# Reading an antibody interface on an Lrp/AsnC regulator

The surface this antibody Fv covers is mostly helical, with adjoining loops and a little strand. It belongs to our target, a bacterial Lrp/AsnC family transcriptional regulator. Nothing here is measured: every structure and binding effect is a model's prediction.

Target: MAISAYIFVECIQGKALEVNRKLAQIEGVKQSHVVTGPIDVIAFVDAADINLLGKFVVEKIQSIGGVLRTSTNIVTQ

Starting design: VH: EVQLVESGGGLVKPGGSLKLSCAASGFTFSKYWMSWVRQTPEKRLEWVAMIFADEDETYYPDSVKGRFTISRDNAKNTLYLQMSSLRSEDTAMYYCAREDGSEGLDYWGQGTLVTVSA VL: DIQMTQSPASQSASLGESVTITCLASQTIYKALAWYQQKPGKSPQLLIYAASKLADGVPSRFSGSGSGTKFSFKISSLQAEDFVSYYCQQDLFSEKTFGGGTKLEIK

The predicted pose of the binder on its target:
């Protein structure tokens, strides 16, 4: 069954918009938005399973220049 | 298979204009940022233009700003570079390249040669 | 403007040896650095992205390291096909800057 998650992304100061635009190119990212507060971007993602989520979505997000840290929050309901 | 095929290069006099095309296939063109990169006779690689996937936002280095215009037609899977006010230093092999958001310029075409000579 | 200083411009080496190529960025690019190989008469090919991650299909004898302003690219156990040109490129945001290139020649 497919897995969905919210990825919370912290970015270099002033670079959240460009990071968000790069996120939109990643297969599996369904929505993403620049937000206020301590987290800079929240992305809604899906993948076929947890292994593919980690390797093909989360790792790609973490490789974007300007991403400082990510937190993966898997949807359970 | 990802393919990028440039065309439209040729010999042009200084002050002239030329329009390059890049036909894309084997991927969802509209989801990728695209760039033009040139290689001078001295073998230096120089980025000359970038365009966002589904927005008209474009970026250029100062060396070509105001003279070059990158554009795309997502319905035709084609990238363009309109060059004007060409100078001898614009002589180069021009490549189109696909940008993966996390992996840099992951696929390049074979290039099209532009020669600017009196 | 982020300038990339690549060294050396040329390097001689023998089959089976290892070589290291360096790129220096004029300001921090974190880990947003790519390495490309270019064979004569061909377009560049991506080898390494995010400073150290191998692109698909790239042999493990290629490796990259570094972050911030100093980056290294290493080829272990040189093969005949490796005696070609290599370029680094910063890829932090929308601007892209290439190093001057390194031509690797067989001794």
């Amino acid at each position: 069954m497919a897995i969905s998650a919210y990825i919370f992304v912290e970015c270099i100061q002033g670079k959240a918009l460009e990071v968000n635009r790069k996120l939109a190119q990643i297969e599996g990212v369904k929505q993403s938005h620049v937000v206020t507060g301590p987290i800079d971007v929240i992305a809604f993602v899906d993948a076929a399973d947890i292994n593919l989520l980690g390797k093909f979505v989360v790792e790609k997000i973490q490789s974007i220049g300007g991403v400082l840290r990510t937190s993966t929050n898997i949807v359970t309901q | 298979e990802v393919q990028l095929v440039e065309s439209g290069g040729g010999l042009v006099k200084p002050g002239g204009s030329l329009k390059l095309s890049c036909a894309a296939s084997g991927f969802t063109f509209s989801k990728y940022w695209m760039s033009w990169v040139r290689q001078t006779p001295e073998k230096r690689l120089e980025w000359v233009a970038m365009i966002f996937a589904d927005e008209d936002e474009t970026y250029y280095p100062d060396s070509v700003k105001g003279r070059f215009t990158i554009s795309r037609d997502n319905a035709k899977n084609t990238l363009y570079l309109q060059m004007s006010s060409l100078r001898s230093e614009d002589t180069a092999m021009y490549y189109c390249a696909r940008e993966d958001g996390s992996e840099g310029l992951d696929y390049w075409g074979q290039g099209t040669l532009v020669t600017v000579s009196a | 403007d982020i300038q990339m200083t690549q060294s050396p411009a040329s390097q001689s080496a023998s089959l089976g040896e290892s070589v290291t190529i360096t790129c220096l960025a004029s300001q921090t690019i974190y880990k947003a650095l790519a390495w490309y190989q270019q064979k004569p008469g061909k377009s560049p090919q991506l080898l390494i992205y995010a400073a150290s991650k191998l692109a698909d299909g790239v042999p493990s004898r290629f490796s990259g390291s570094g972050s911030g302003t100093k980056f290294s690219f290493k080829i272990s156990s040189l093969q005949a096909e490796d005696f070609v040109s290599y370029y680094c490129q910063q890829d932090l945001f929308s601007e892209k800057t290439f190093g001057g290139g390194t031509k690797l020649e067989i001794k």

HC and LC mark the binder's heavy and light chains, each numbered sequentially. The starting design has no reliable placement on the target.

## Mutant 1

Would I regret ordering glutamine in place of HC Tyr32, serine for HC Gly101, tryptophan for LC Tyr49 and asparagine for LC Leu92?

Result: Probably; predicted binding gets worse. Neither version docks convincingly, so contacts cannot say why.

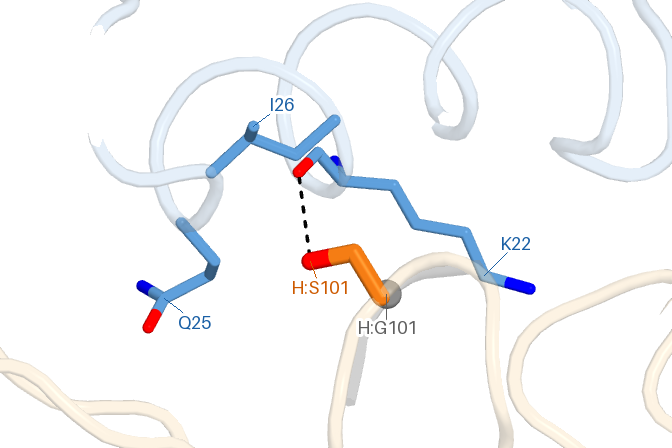
Serine replacing HC Gly101 near target Lys22, Gln25 and Ile26, with old side chains gray, new ones orange and target residues blue. Here and below, any dashes link polar atoms that lie close in one sampled model; the discussion ignores those that don't recur across predictions.

## Mutant 2

Is tryptophan in place of HC Tyr32, with serine for HC Glu99, better, worse or the same?

Result: Worse, by prediction. CDR-H1 gains bulk and CDR-H3 loses a charge, but the placement stays uncertain.

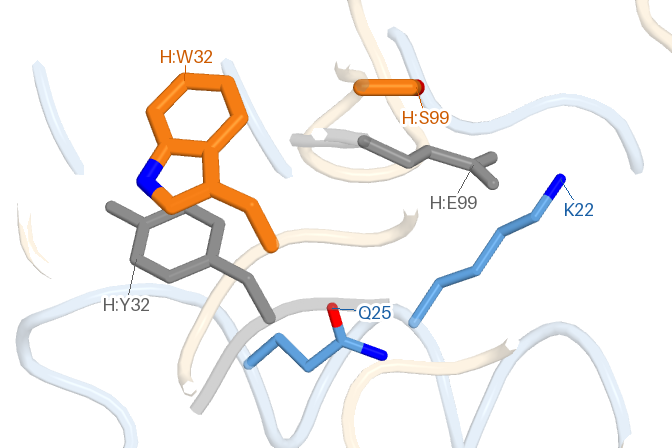
HC Trp32 and Ser99 with target Lys22 and Gln25.

## Mutant 3

Is binding worse with histidine in place of HC Lys31, lysine for HC Ser102, methionine for LC Tyr30 and histidine for LC Ala50?

Result: Yes, it is computed to be worse. Altering four loops yields no dependable interface to interpret.

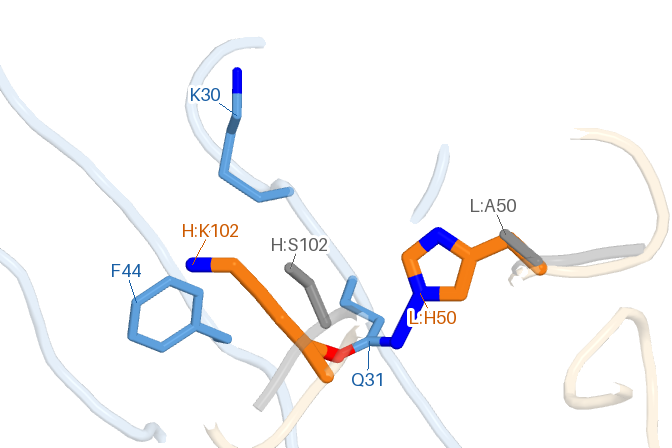
HC Lys102 and LC His50 with target Lys30, Gln31 and Phe44, the old binder laid onto the new pose.

## Mutant 4

Should I expect binding to change with phenylalanine in place of HC Tyr32, glutamate for HC Asp100, threonine for HC Glu103 and leucine for LC Tyr49?

Result: Expect a change for the worse. Two tyrosine hydroxyls and an acid disappear, and the complex remains unresolved.

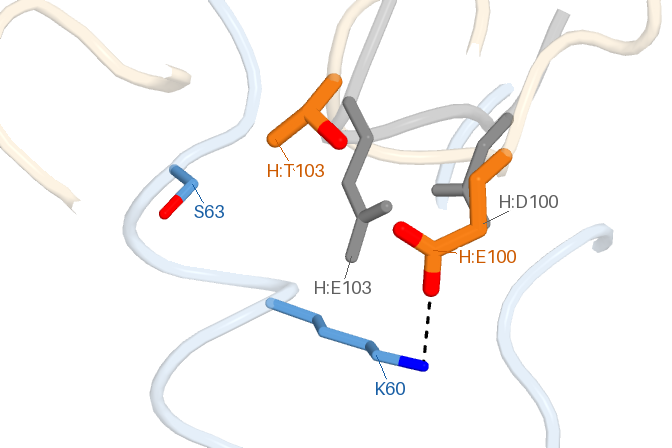
HC Glu100 and Thr103 with target Lys60 and Ser63.

## Mutant 5

Would I regret glutamate in place of HC Gly101, with isoleucine for LC Tyr30?

Result: Probably; modelled binding falls, again without trustworthy contacts. The starting sequence remains the best design so far.

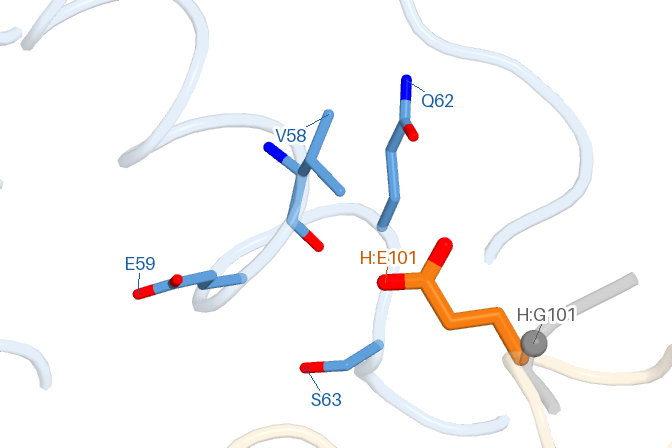
HC Glu101 with target Val58, Glu59, Gln62 and Ser63, the old binder laid onto the new pose.

## Mutant 6

Is alanine in place of HC Gly101 better, worse or the same?

Result: Far better, by prediction, and it carries forward. The antibody now settles into a defined position. In CDR-H3, Ala101 rests against target Lys22 and Gln25, and its backbone hydrogen-bonds to Gln25. The added methyl may both supply packing and restrain a loop that glycine leaves flexible.

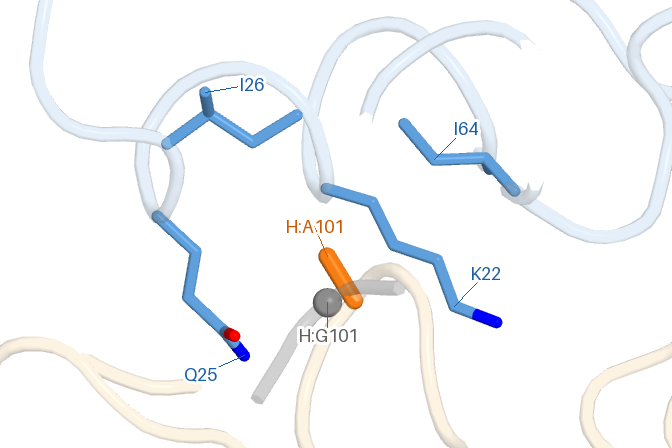
HC Ala101 with target Lys22, Gln25, Ile26 and Ile64.

## Mutant 7

Is binding worse with proline in place of LC Ala50 and tyrosine for LC Leu92?

Result: Yes, the prediction is far worse. Ala50 grazes target Ser63 and Leu92 lies against target Ile12, whereas the mutant has no reliable placement. Proline could distort CDR-L2, or tyrosine could crowd CDR-L3.

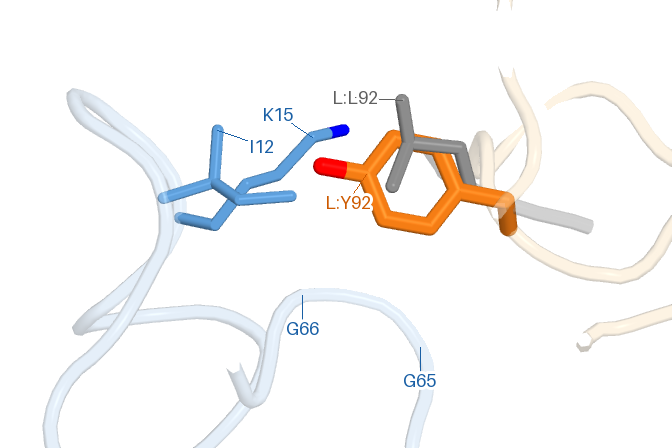
LC Tyr92 with target Ile12, Lys15, Gly65 and Gly66.

## Mutant 8

Should I expect arginine in place of both LC Ala32 and LC Tyr49 to leave binding intact?

Result: Expect a large change for the worse. Ala32 brushes target Gly65, and the framework residue Tyr49 leans on target Ser63. With the arginines, docking becomes uncertain; two long, charged side chains may suit this uncharged patch poorly.

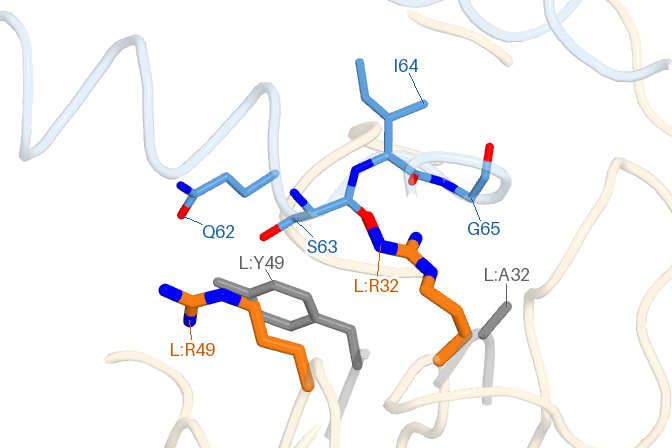
LC Arg32 and Arg49 with target Gln62, Ser63, Ile64 and Gly65.

## Mutant 9

Would I regret aspartate in place of HC Glu57, leucine for HC Ala101, asparagine for LC Asp91 and tyrosine for LC Phe93?

Result: Probably; predicted binding drops sharply, and the defined pose is lost. It includes Glu57's salt bridge to target Arg21 and Phe93's packing on target Lys15. Leucine may overfill alanine's spot, but any of the four could be responsible.

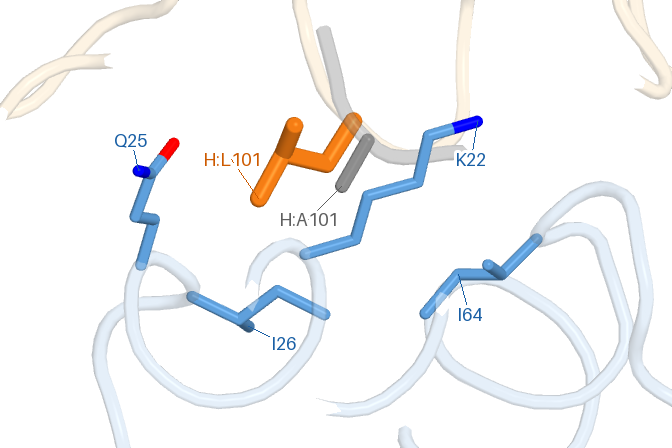
HC Leu101 with target Lys22, Gln25, Ile26 and Ile64.

## Mutant 10

How does glutamine in place of HC Trp33 compare, alongside lysine for HC Ser102, phenylalanine for LC Asp91 and tyrosine for LC Ser94?

Result: It is computed to bind far worse. In the best design so far, Trp33 covers target Glu18, Arg21 and Lys22, Ser102 hydrogen-bonds to target Lys60's backbone, and Ser94 to Glu18. The mutant has no settled position. Repulsion between the new lysine and Lys60 is one possible cause.

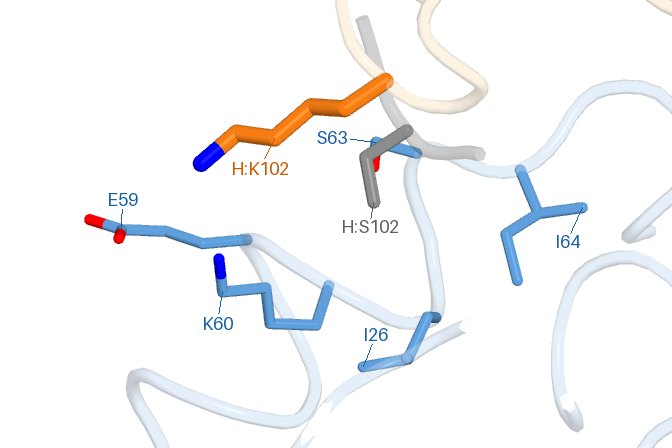
HC Lys102 with target Ile26, Glu59, Lys60, Ser63 and Ile64.

## Mutant 11

Is binding worse with aspartate in place of HC Trp33 and tyrosine for HC Phe52?

Result: No, it is predicted to be better, and both substitutions stay. In CDR-H1, Asp33 trades tryptophan's broad packing for a salt bridge to target Arg21 and a hydrogen bond to target Gln25. In CDR-H2, Tyr52 keeps the ring against Arg21 and adds a hydrogen bond to target Glu18.

HC Glu57 loses its bridge to Arg21, and HC Ala101 its Gln25 contacts. Still, this polar helix face seems to favor the new polar pair.

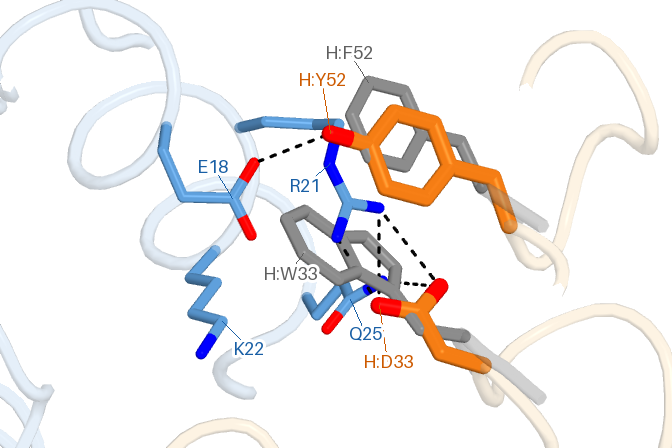
HC Asp33 and Tyr52 with target Glu18, Arg21, Lys22 and Gln25.

## Mutant 12

Should I expect a change from asparagine in place of HC Ser102, lysine for LC Asp91 and tyrosine for both LC Leu92 and Phe93?

Result: Expect far worse binding. The three original CDR-L3 residues all meet target Gly65, and Ser102 holds target Lys60. Added bulk and a reversed charge may upset that fit, but the mutant's placement is too uncertain to tell.

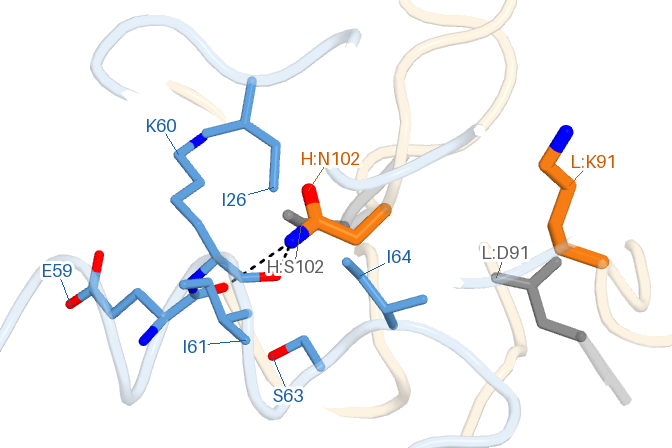
HC Asn102 and LC Lys91 with target Ile26 and the stretch from Glu59 to Ile64.

## Mutant 13

Would I regret methionine in place of HC Asp33, with asparagine for LC Ser94?

Result: Probably; modelled binding gets worse. Methionine packs against target Lys22 and Gln25 but gives up aspartate's salt bridge and hydrogen bond, and HC Glu99 loses its bridge to Lys22. Asn94 gains a hydrogen bond to target Glu18, apparently too little to compensate.

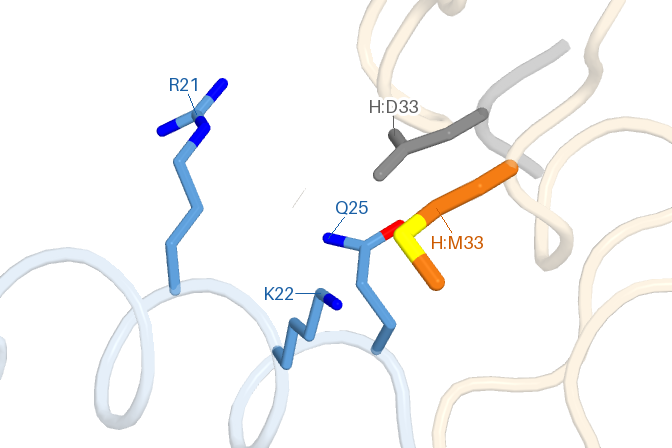
HC Met33 with target Arg21, Lys22 and Gln25.

## Mutant 14

Is alanine in place of HC Ser102, with arginine for LC Lys53, glutamate for LC Phe93 and isoleucine for LC Ser94, better, worse or the same?

Result: Better, by prediction, and all four carry forward. In CDR-L2, lysine only skims target Glu59 and Ser63, while arginine's broader head forms a salt bridge to Glu59 and hydrogen bonds to target Gln62 and Ser63. Glu93 swaps aromatic packing for a salt bridge to target Lys15.

Ala102 loses serine's hydrogen bond but still rests on target Lys60, which now pairs with HC Glu103. Ile94, like serine, hardly reaches target Glu18. Matched charges plausibly explain the gain, though no substitution is isolated.

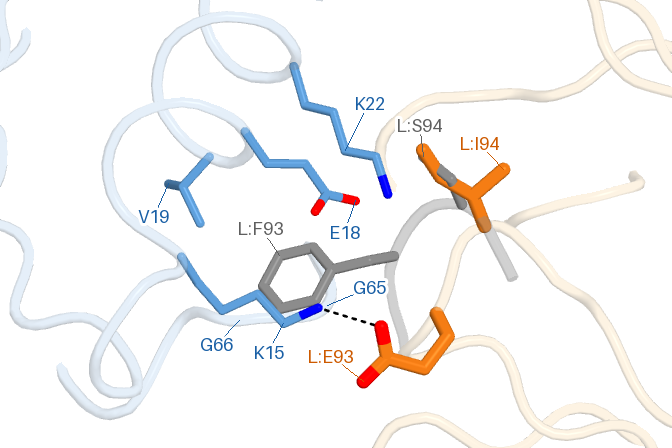
LC Glu93 and Ile94 with target Lys15, Glu18, Lys22, Gly65 and Gly66.

## Mutant 15

Is binding worse with isoleucine in place of HC Ala102 and methionine for LC Ile94?

Result: Yes, it is computed to be worse. Ile102 adds packing on target Ile26, while Met94 makes no lasting contact. HC Glu103's salt bridge and LC Arg53's hydrogen bonds to target Gln62 and Ser63 vanish, perhaps because the branched side chain nudges the surfaces apart.

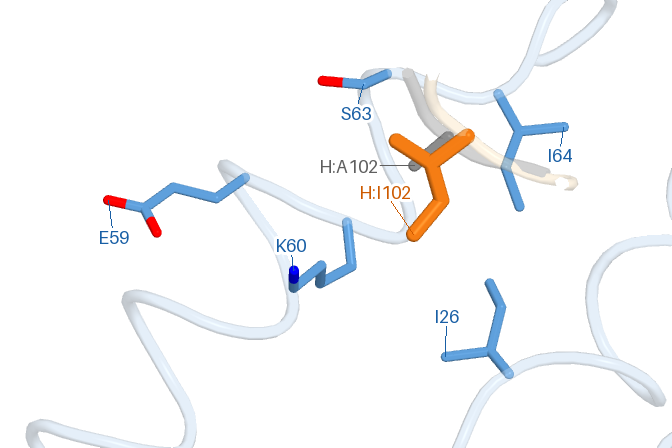
HC Ile102 with target Ile26, Glu59, Lys60, Ser63 and Ile64.

## Mutant 16

Should I expect glutamate in place of HC Asp54 to leave binding intact?

Result: Yes, predicted binding is about the same, so Asp54 stays. The longer acid reaches target Arg21, which aspartate does not, and HC Tyr52 regains a hydrogen bond to target Glu18. However, HC Asp33 now sits near Glu18, and their like charges may cancel the benefit.

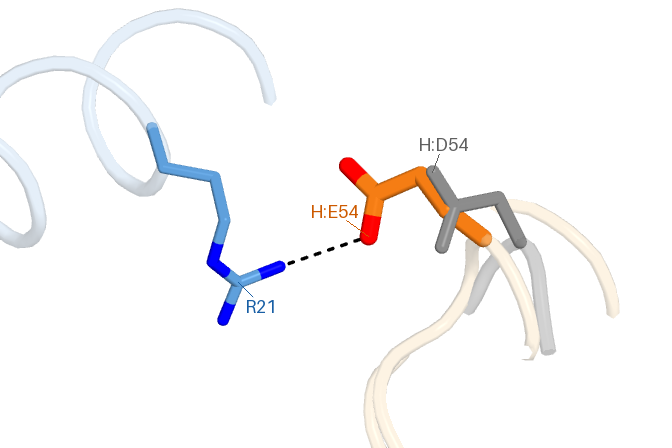
HC Glu54 with target Arg21.

## Mutant 17

Would I regret lysine in place of HC Ala101?

Result: Probably; predicted binding is far worse. Lysine touches target Gln25 as well as Lys22, and HC Asp100 gains a bridge to target Lys60, but HC Asp33 loses its hydrogen bond to Gln25. A long, positive side chain beside Lys22 likely costs more than the added contacts return.

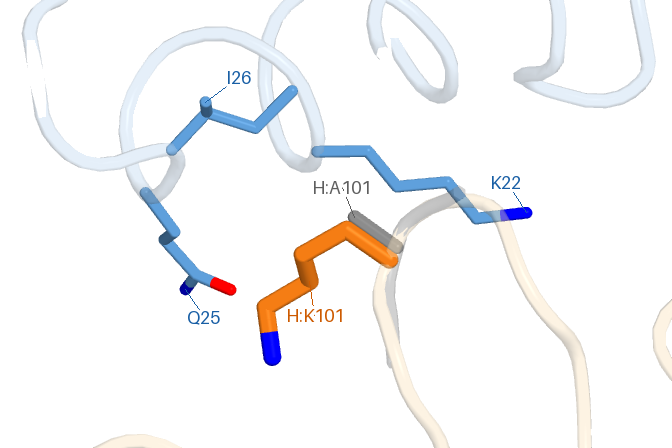
HC Lys101 with target Lys22, Gln25 and Ile26.

## What this target wants

The overall best is mutant 14, which also carries the substitutions of mutants 6 and 11. It has a confidently modelled interface and is predicted to bind far better than the start.

Final design: VH: EVQLVESGGGLVKPGGSLKLSCAASGFTFSKYDMSWVRQTPEKRLEWVAMIYADEDETYYPDSVKGRFTISRDNAKNTLYLQMSSLRSEDTAMYYCAREDAAEGLDYWGQGTLVTVSA VL: DIQMTQSPASQSASLGESVTITCLASQTIYKALAWYQQKPGKSPQLLIYAASRLADGVPSRFSGSGSGTKFSFKISSLQAEDFVSYYCQQDLEIEKTFGGGTKLEIK

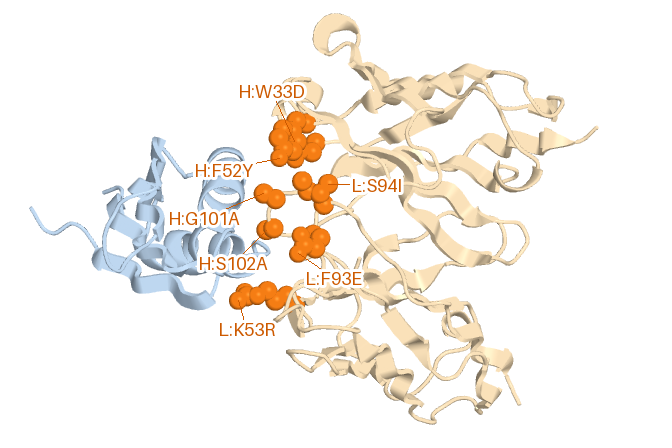
The final complex, with the target pale blue, the binder pale orange and side chains that differ from the start as orange spheres.

The predictions favor small residues in CDR-H3: alanine at HC 101 against target Lys22, the only gain traced to a single substitution, and alanine at HC 102 against target Lys60.

Around them, they favor complementary charges. The acids HC Asp33, HC Glu103 and LC Glu93 pair with target Arg21, Lys60 and Lys15 respectively, while LC Arg53 engages target Glu59, Gln62 and Ser63.

Uncharged side chains supply the packing: HC Tyr52 on target Arg21, LC Tyr30 on target Ile12 and Leu68, LC Tyr49 and Ala50 on target Ser63, and LC Leu92 on target Lys15.

The clearest thing to avoid is lysine at HC 101. Evidence from combined substitutions also argues against bulk at HC 101 or 102, tyrosine at LC 92, and giving up the acid at HC 33. Extra contacts alone do not reliably improve predicted binding.